Scientist: The target is the bacterial CRISPR-associated protein Cas2: MANNLMISYDLNSPGQDYDAVISRIQSLGNWAKVHKSLWYVNSNYSAAQAADLVWGKMDRNDQLIVIDTTNNNANWYNLSDEVSGFIRQYWQR
The starting nanobody, numbered sequentially, is: EVQLLESGGGEVQPGGSLRLSCAASGFTFSSYYMSWYRQAPGKQREWVSVIYTSGVTDYAESVKGRFTISRDNAKNTLYLQMSSLRAEDTAVYYCVRIRKGIPPRKPENADYWGQGTLVTVKP

A model of the two together, with the target as the first chain:
Amino acid sequence: MANNLMISYDLNSPGQDYDAVISRIQSLGNWAKVHKSLWYVNSNYSAAQAADLVWGKMDRNDQLIVIDTTNNNANWYNLSDEVSGFIRQYWQR
Amino acid sequence: EVQLLESGGGEVQPGGSLRLSCAASGFTFSSYYMSWYRQAPGKQREWVSVIYTSGVTDYAESVKGRFTISRDNAKNTLYLQMSSLRAEDTAVYYCVRIRKGIPPRKPENADYWGQGTLVTVKP
């Protein structure tokens, strides 16, 4: 069963390879570009798997979140401790 | 103390196969990304492959389809199955530990390096 993934990022490095990040997102499944840095992907990957694959094309100072609305979970990289803590505290299972 | 001990290197003919192993100790193996890097004579260290804590894998374009990374968390061991080897694959291969959440493709992001095992593909 495929998952409804929402993928959002900030790319913060000058000269960063935006095409590599975008191509990786598109490879995750059937996609639509929702906004400049927000994508919908119908994907067989979990949020954790998709996050690792996309993050692998990104830099340490970027931010990424992948939200799986099918299974009600999310995985993220390099969000602040305050934001991460808030999401963990209030996320309804 | 953290240890990464590579083995399985050696000489092989072009088109041949080798399996590299990396025995890990001194840390919670399953909590880290594990990666292979290589360094050919006179060249800089080059990322080869990564396996994430999620179980997904990724490869450099130069090895995709020929190399397979895997891990056995019960045995604290990382593997690299290499096939269809070419002369340009000759290098010292390093087992590399990377902290979860750190992008794995840059050598300066590596947390710990093994001593390396030499792979020689004869011309």

Colleague: All structures and binding outcomes here are computed predictions, not assay results.

Scientist: True or false: Y33F/P103G in the binder strengthens binding.

Colleague: False; predicted binding gets weaker, so the start remains the incumbent. F33 rests against target D52 and Y77 but loses tyrosine's hydrogen bond to Y77. Proline nestles against target W55, M58, D59 and R60, whereas glycine only grazes W55. Binder Y52, V56 and G101 also lose contacts. Either mutation could be responsible.

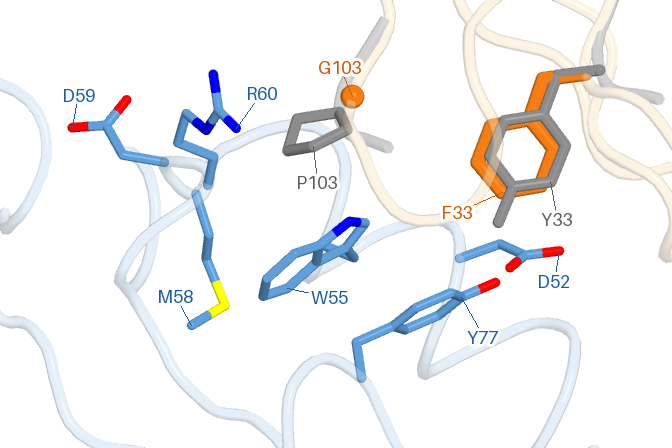
Y33F/P103G near target D52, W55, R60 and Y77, with old side chains gray, new ones orange and target residues blue. Dashes in these pictures mark polar contacts in a single prediction; the text counts only contacts that most of the models share.

Scientist: What happens to binding if we go with P103A?

Colleague: It is predicted to get far weaker. Proline's fit against target W55 and the M58 to R60 loop gives way to no reliable pose. Its ring probably both supplies contact surface and stiffens the binder's CDR3 loop, which neither alanine nor glycine can match.

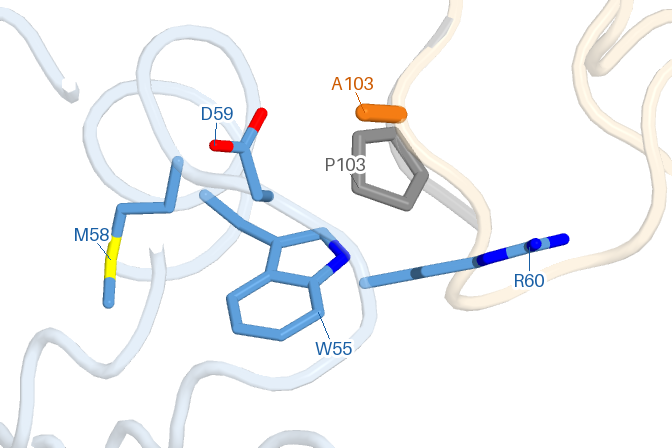
P103A beside target W55, M58, D59 and R60.

Scientist: Is binding preserved, improved, or reduced following Y33H?

Colleague: Improved in the prediction, making this design the incumbent. In CDR1, histidine keeps tyrosine's hydrogen bond to target Y77, although binder G101 loses its backbone bond to target W55. A smaller polar ring may fit better, but the contacts don't explain the gain.

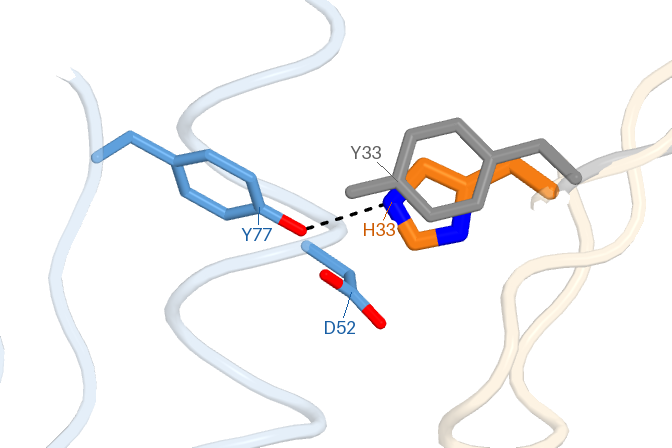
Y33H near target D52 and Y77.

Scientist: With V56F, would you call the result a stronger or weaker binder?

Colleague: Far weaker, as modelled. This CDR2 valine lies against target Y45, Q49 and L53, and with phenylalanine no dependable pose emerges. The ring is probably too bulky for that patch.

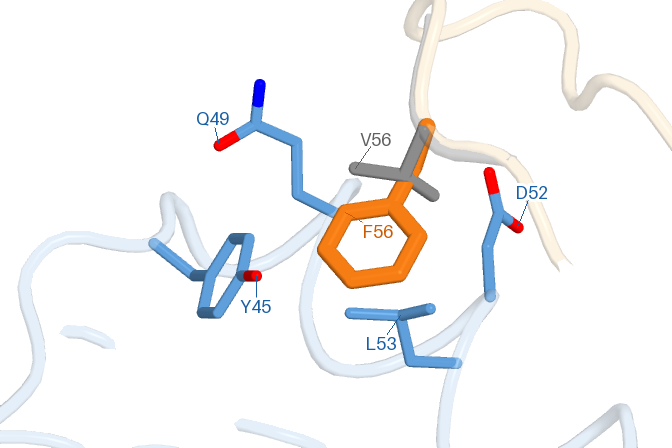
V56F laid onto the earlier design's pose, near target Y45, Q49, D52 and L53.

Scientist: True or false: Y52T strengthens binding.

Colleague: False; computed binding falls sharply. The CDR2 tyrosine presses on target D52 and hydrogen-bonds to its backbone, while the threonine design cannot be placed reliably. Threonine keeps a hydroxyl but presumably lacks the ring's reach and surface.

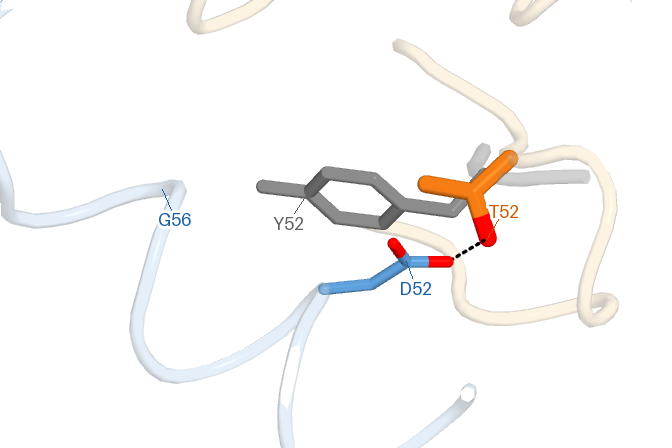
Y52T near target D52 and G56.

Scientist: What happens if we go with R99W?

Colleague: Nothing really; predicted binding is roughly unchanged, and the incumbent stays. This CDR3 arginine sits near the like charge of target R60, while tryptophan makes no lasting contact. Binder N109 gains a hydrogen bond to target R60, but binder Y52 loses its own, so the effects may cancel.

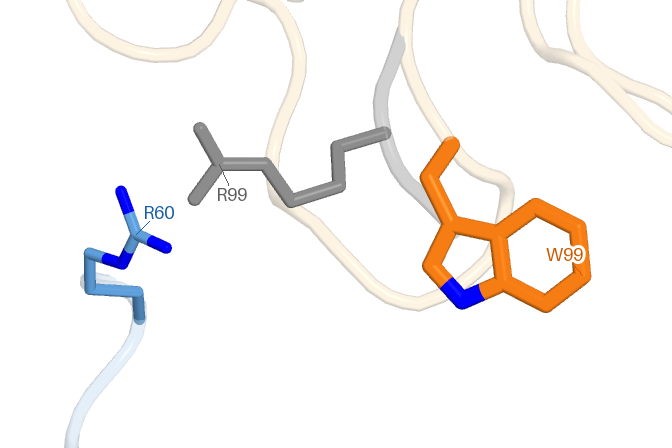
R99W near target R60.

Scientist: Is binding preserved, improved, or reduced following Y52F/T57S?

Colleague: Improved, by prediction, and both mutations join the incumbent. F52 still leans on target D52 without the hydrogen bond, and serine, like threonine, only brushes target L53. Elsewhere, binder D58 gains a salt bridge to target K57, binder P104 meets target G56, and binder N109 hydrogen-bonds to target R60. The interface may settle more snugly, though neither mutation can be credited alone.

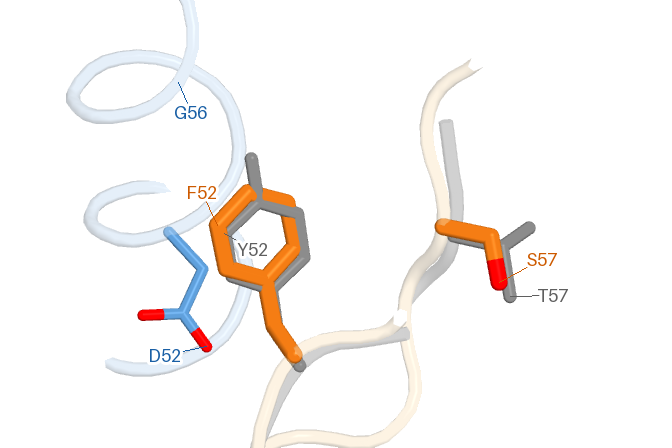
Y52F/T57S near target D52 and G56.

Scientist: Would I102L make a stronger or weaker binder?

Colleague: Stronger, as computed, so it is carried forward. Both side chains lie against target R60, but binder G101 regains its backbone hydrogen bond to target W55. Leucine branches farther from the backbone, which may let CDR3 sit more comfortably.

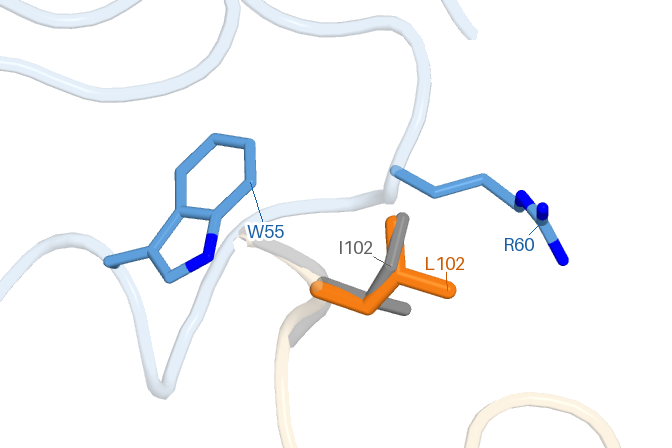
I102L beside target W55 and R60.

Scientist: True or false: S54R strengthens binding.

Colleague: False; binding is expected to weaken. This CDR2 serine hydrogen-bonds to target D52 through both backbone and side chain. Arginine trades those bonds for a salt bridge and still touches target A48 and Q49, while binder F52 reaches target G56. Serine's close hydrogen bonds seem worth more than a flexible charge pair.

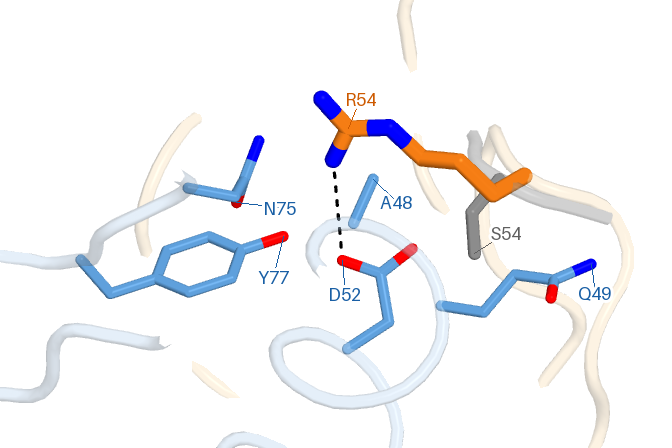
S54R near target A48, Q49 and D52.

Scientist: What happens to binding with S57T/G101D?

Colleague: Very little in the prediction, so neither is kept. Binder position 57 still skims target L53. D101 retains glycine's backbone bond to target W55 and adds contact with target Y77, and binder F52 meets target G56, with no evident net benefit.

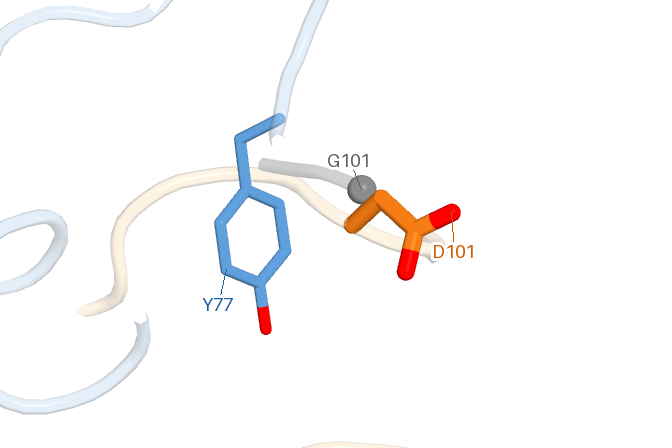
G101D near target Y77.

Scientist: Is binding preserved, improved, or reduced following L102R?

Colleague: Preserved, as modelled, and leucine stays. Arginine also lies along target R60, despite bringing a like charge close. Its long hydrocarbon stem may stand in for leucine.

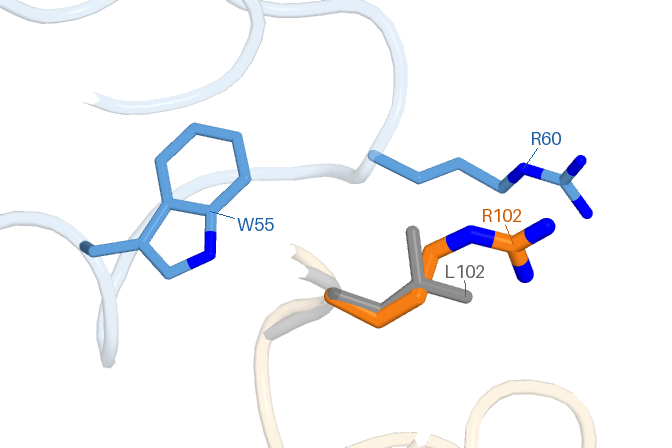
L102R beside target W55 and R60.

Scientist: If T53R were made, would the binder be stronger or weaker?

Colleague: Neither; it is predicted to be comparable, and the incumbent stands. Threonine hardly reaches target D52, and arginine only grazes that residue and target Y77. This CDR2 side chain appears peripheral.

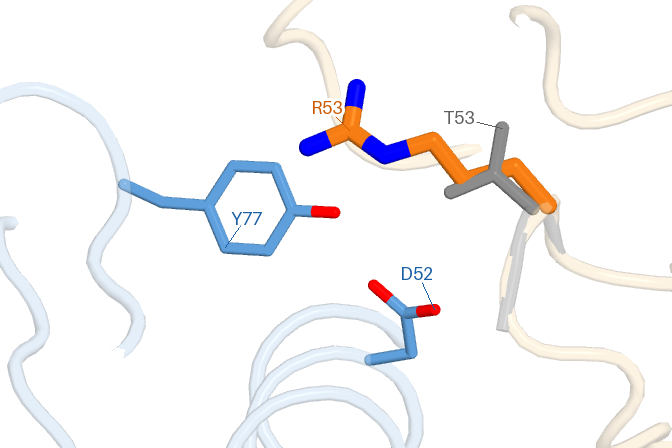
T53R near target D52 and Y77.

Scientist: True or false: N109D strengthens binding.

Colleague: False; computed binding is essentially unchanged, so asparagine stays. Its hydrogen bond from CDR3 to target R60 becomes a salt bridge. The cost of stripping water from aspartate may offset the added attraction.

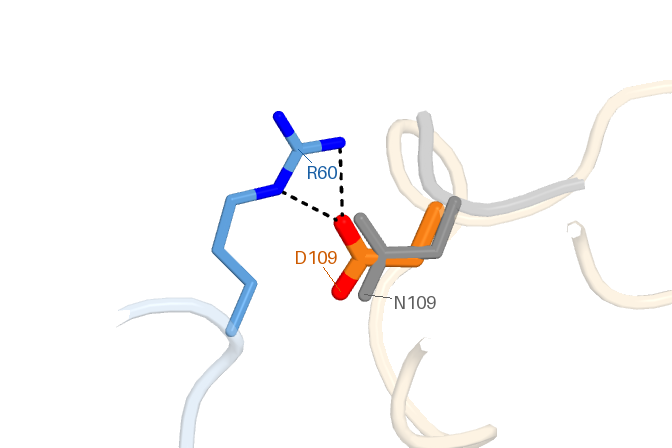
N109D beside target R60.

Scientist: What happens if we go with F52L?

Colleague: Predicted binding gets much weaker. Phenylalanine covers target D52, whereas leucine yields no trustworthy pose. Being hydrophobic is apparently not enough, and the flat ring seems to matter.

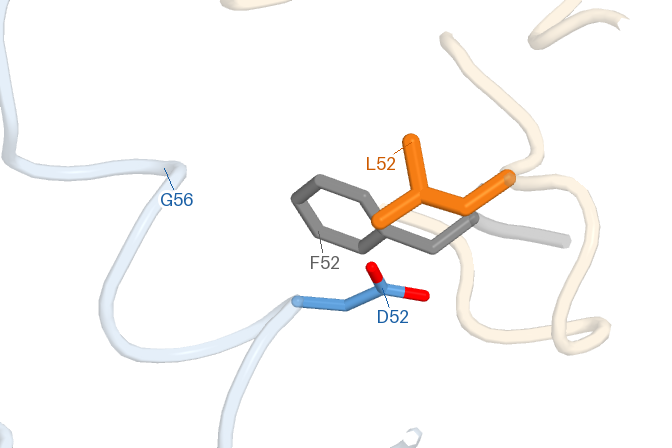
F52L near target D52 and G56.

Scientist: Is binding preserved, improved, or reduced following F52W/L102Y?

Colleague: Greatly reduced in the prediction. W52 extends from target D52 to L53 and G56, and Y102 keeps leucine's contact with target R60. However, binder D58, P104 and N109 lose their links to target K57, G56 and R60, respectively. Extra bulk may shift the binder, but the two mutations' effects cannot be separated.

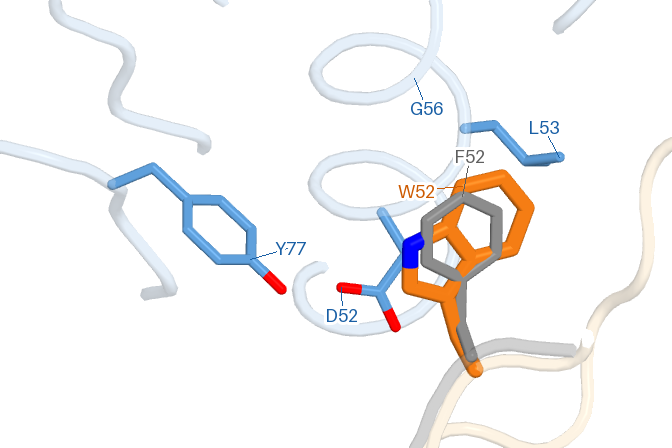
F52W near target D52, L53, G56 and Y77.

Scientist: Would you call the S57I design stronger or weaker?

Colleague: Neither; expected binding is comparable, and serine remains. Both side chains scarcely touch target L53, which probably explains the tolerance.

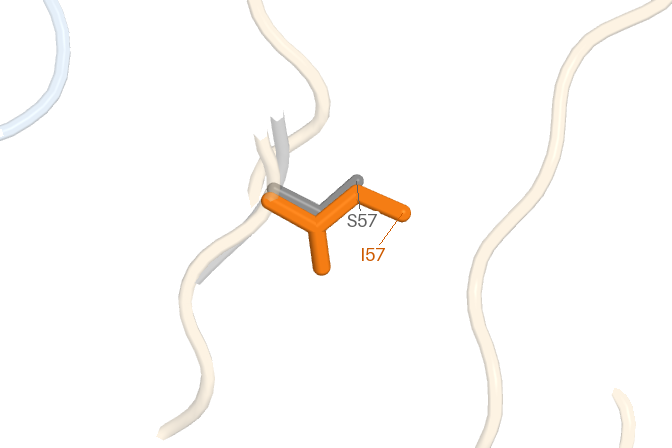
S57I, with no target residue close enough to be drawn.

Scientist: True or false: F52D strengthens binding.

Colleague: False; modelled binding is far weaker, with no credible pose. The mutation removes the ring lying on target D52 and probably sets one negative charge against another.

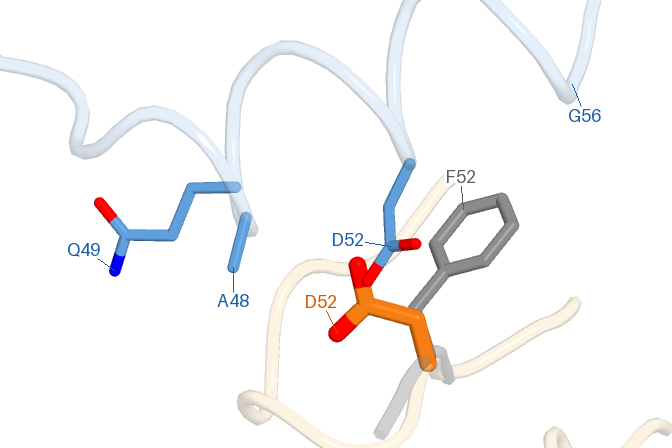
F52D laid onto the earlier design's pose, near target A48, Q49, D52 and G56.

Scientist: What happens to binding with F52D/T53R?

Colleague: It is predicted to drop steeply. The incumbent's F52 rests on target D52 and its T53 brushes it, but this design has no reliable placement. The single mutations point to F52D as the cause, and a neighbouring positive charge doesn't rescue it.

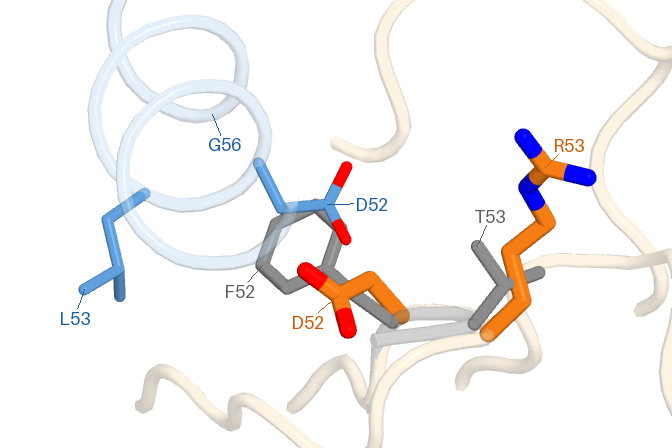
F52D/T53R laid onto the earlier design's pose, near target D52, L53 and G56.

Scientist: Which design comes out best overall?

Colleague: The one carrying Y33H/Y52F/T57S/I102L, with a confidently modelled interface and far better predicted binding than the start: EVQLLESGGGEVQPGGSLRLSCAASGFTFSSYHMSWYRQAPGKQREWVSVIFTSGVSDYAESVKGRFTISRDNAKNTLYLQMSSLRAEDTAVYYCVRIRKGLPPRKPENADYWGQGTLVTVKP

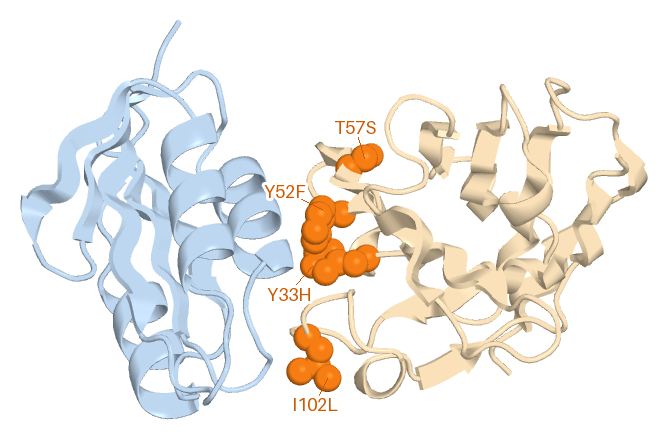
The whole final complex, with the target pale blue, the binder pale orange and side chains that differ from the start as orange spheres.

Scientist: So what does this target want from a binder?

Colleague: Against the target helix spanning A48 to K57, the predictions favor a closely sized CDR2: a phenyl ring at 52, a small hydrogen-bonding serine at 54 and a compact valine at 56. Binder D58 pairs with target R24 and K57, though no mutation tests it. In CDR1, they favor histidine at 33, bonded to target Y77. In CDR3, they favor proline at 103 against target W55 and the nearby loop, leucine or arginine at 102 along target R60, and asparagine or aspartate at 109 to partner that same arginine.

They argue against removing the ring at binder position 52, replacing P103, or introducing S54R, V56F or the bulky pair F52W/L102Y. The substitutions at binder positions 53, 57 and 99 do little on their own, and a new salt bridge is no guarantee of stronger predicted binding.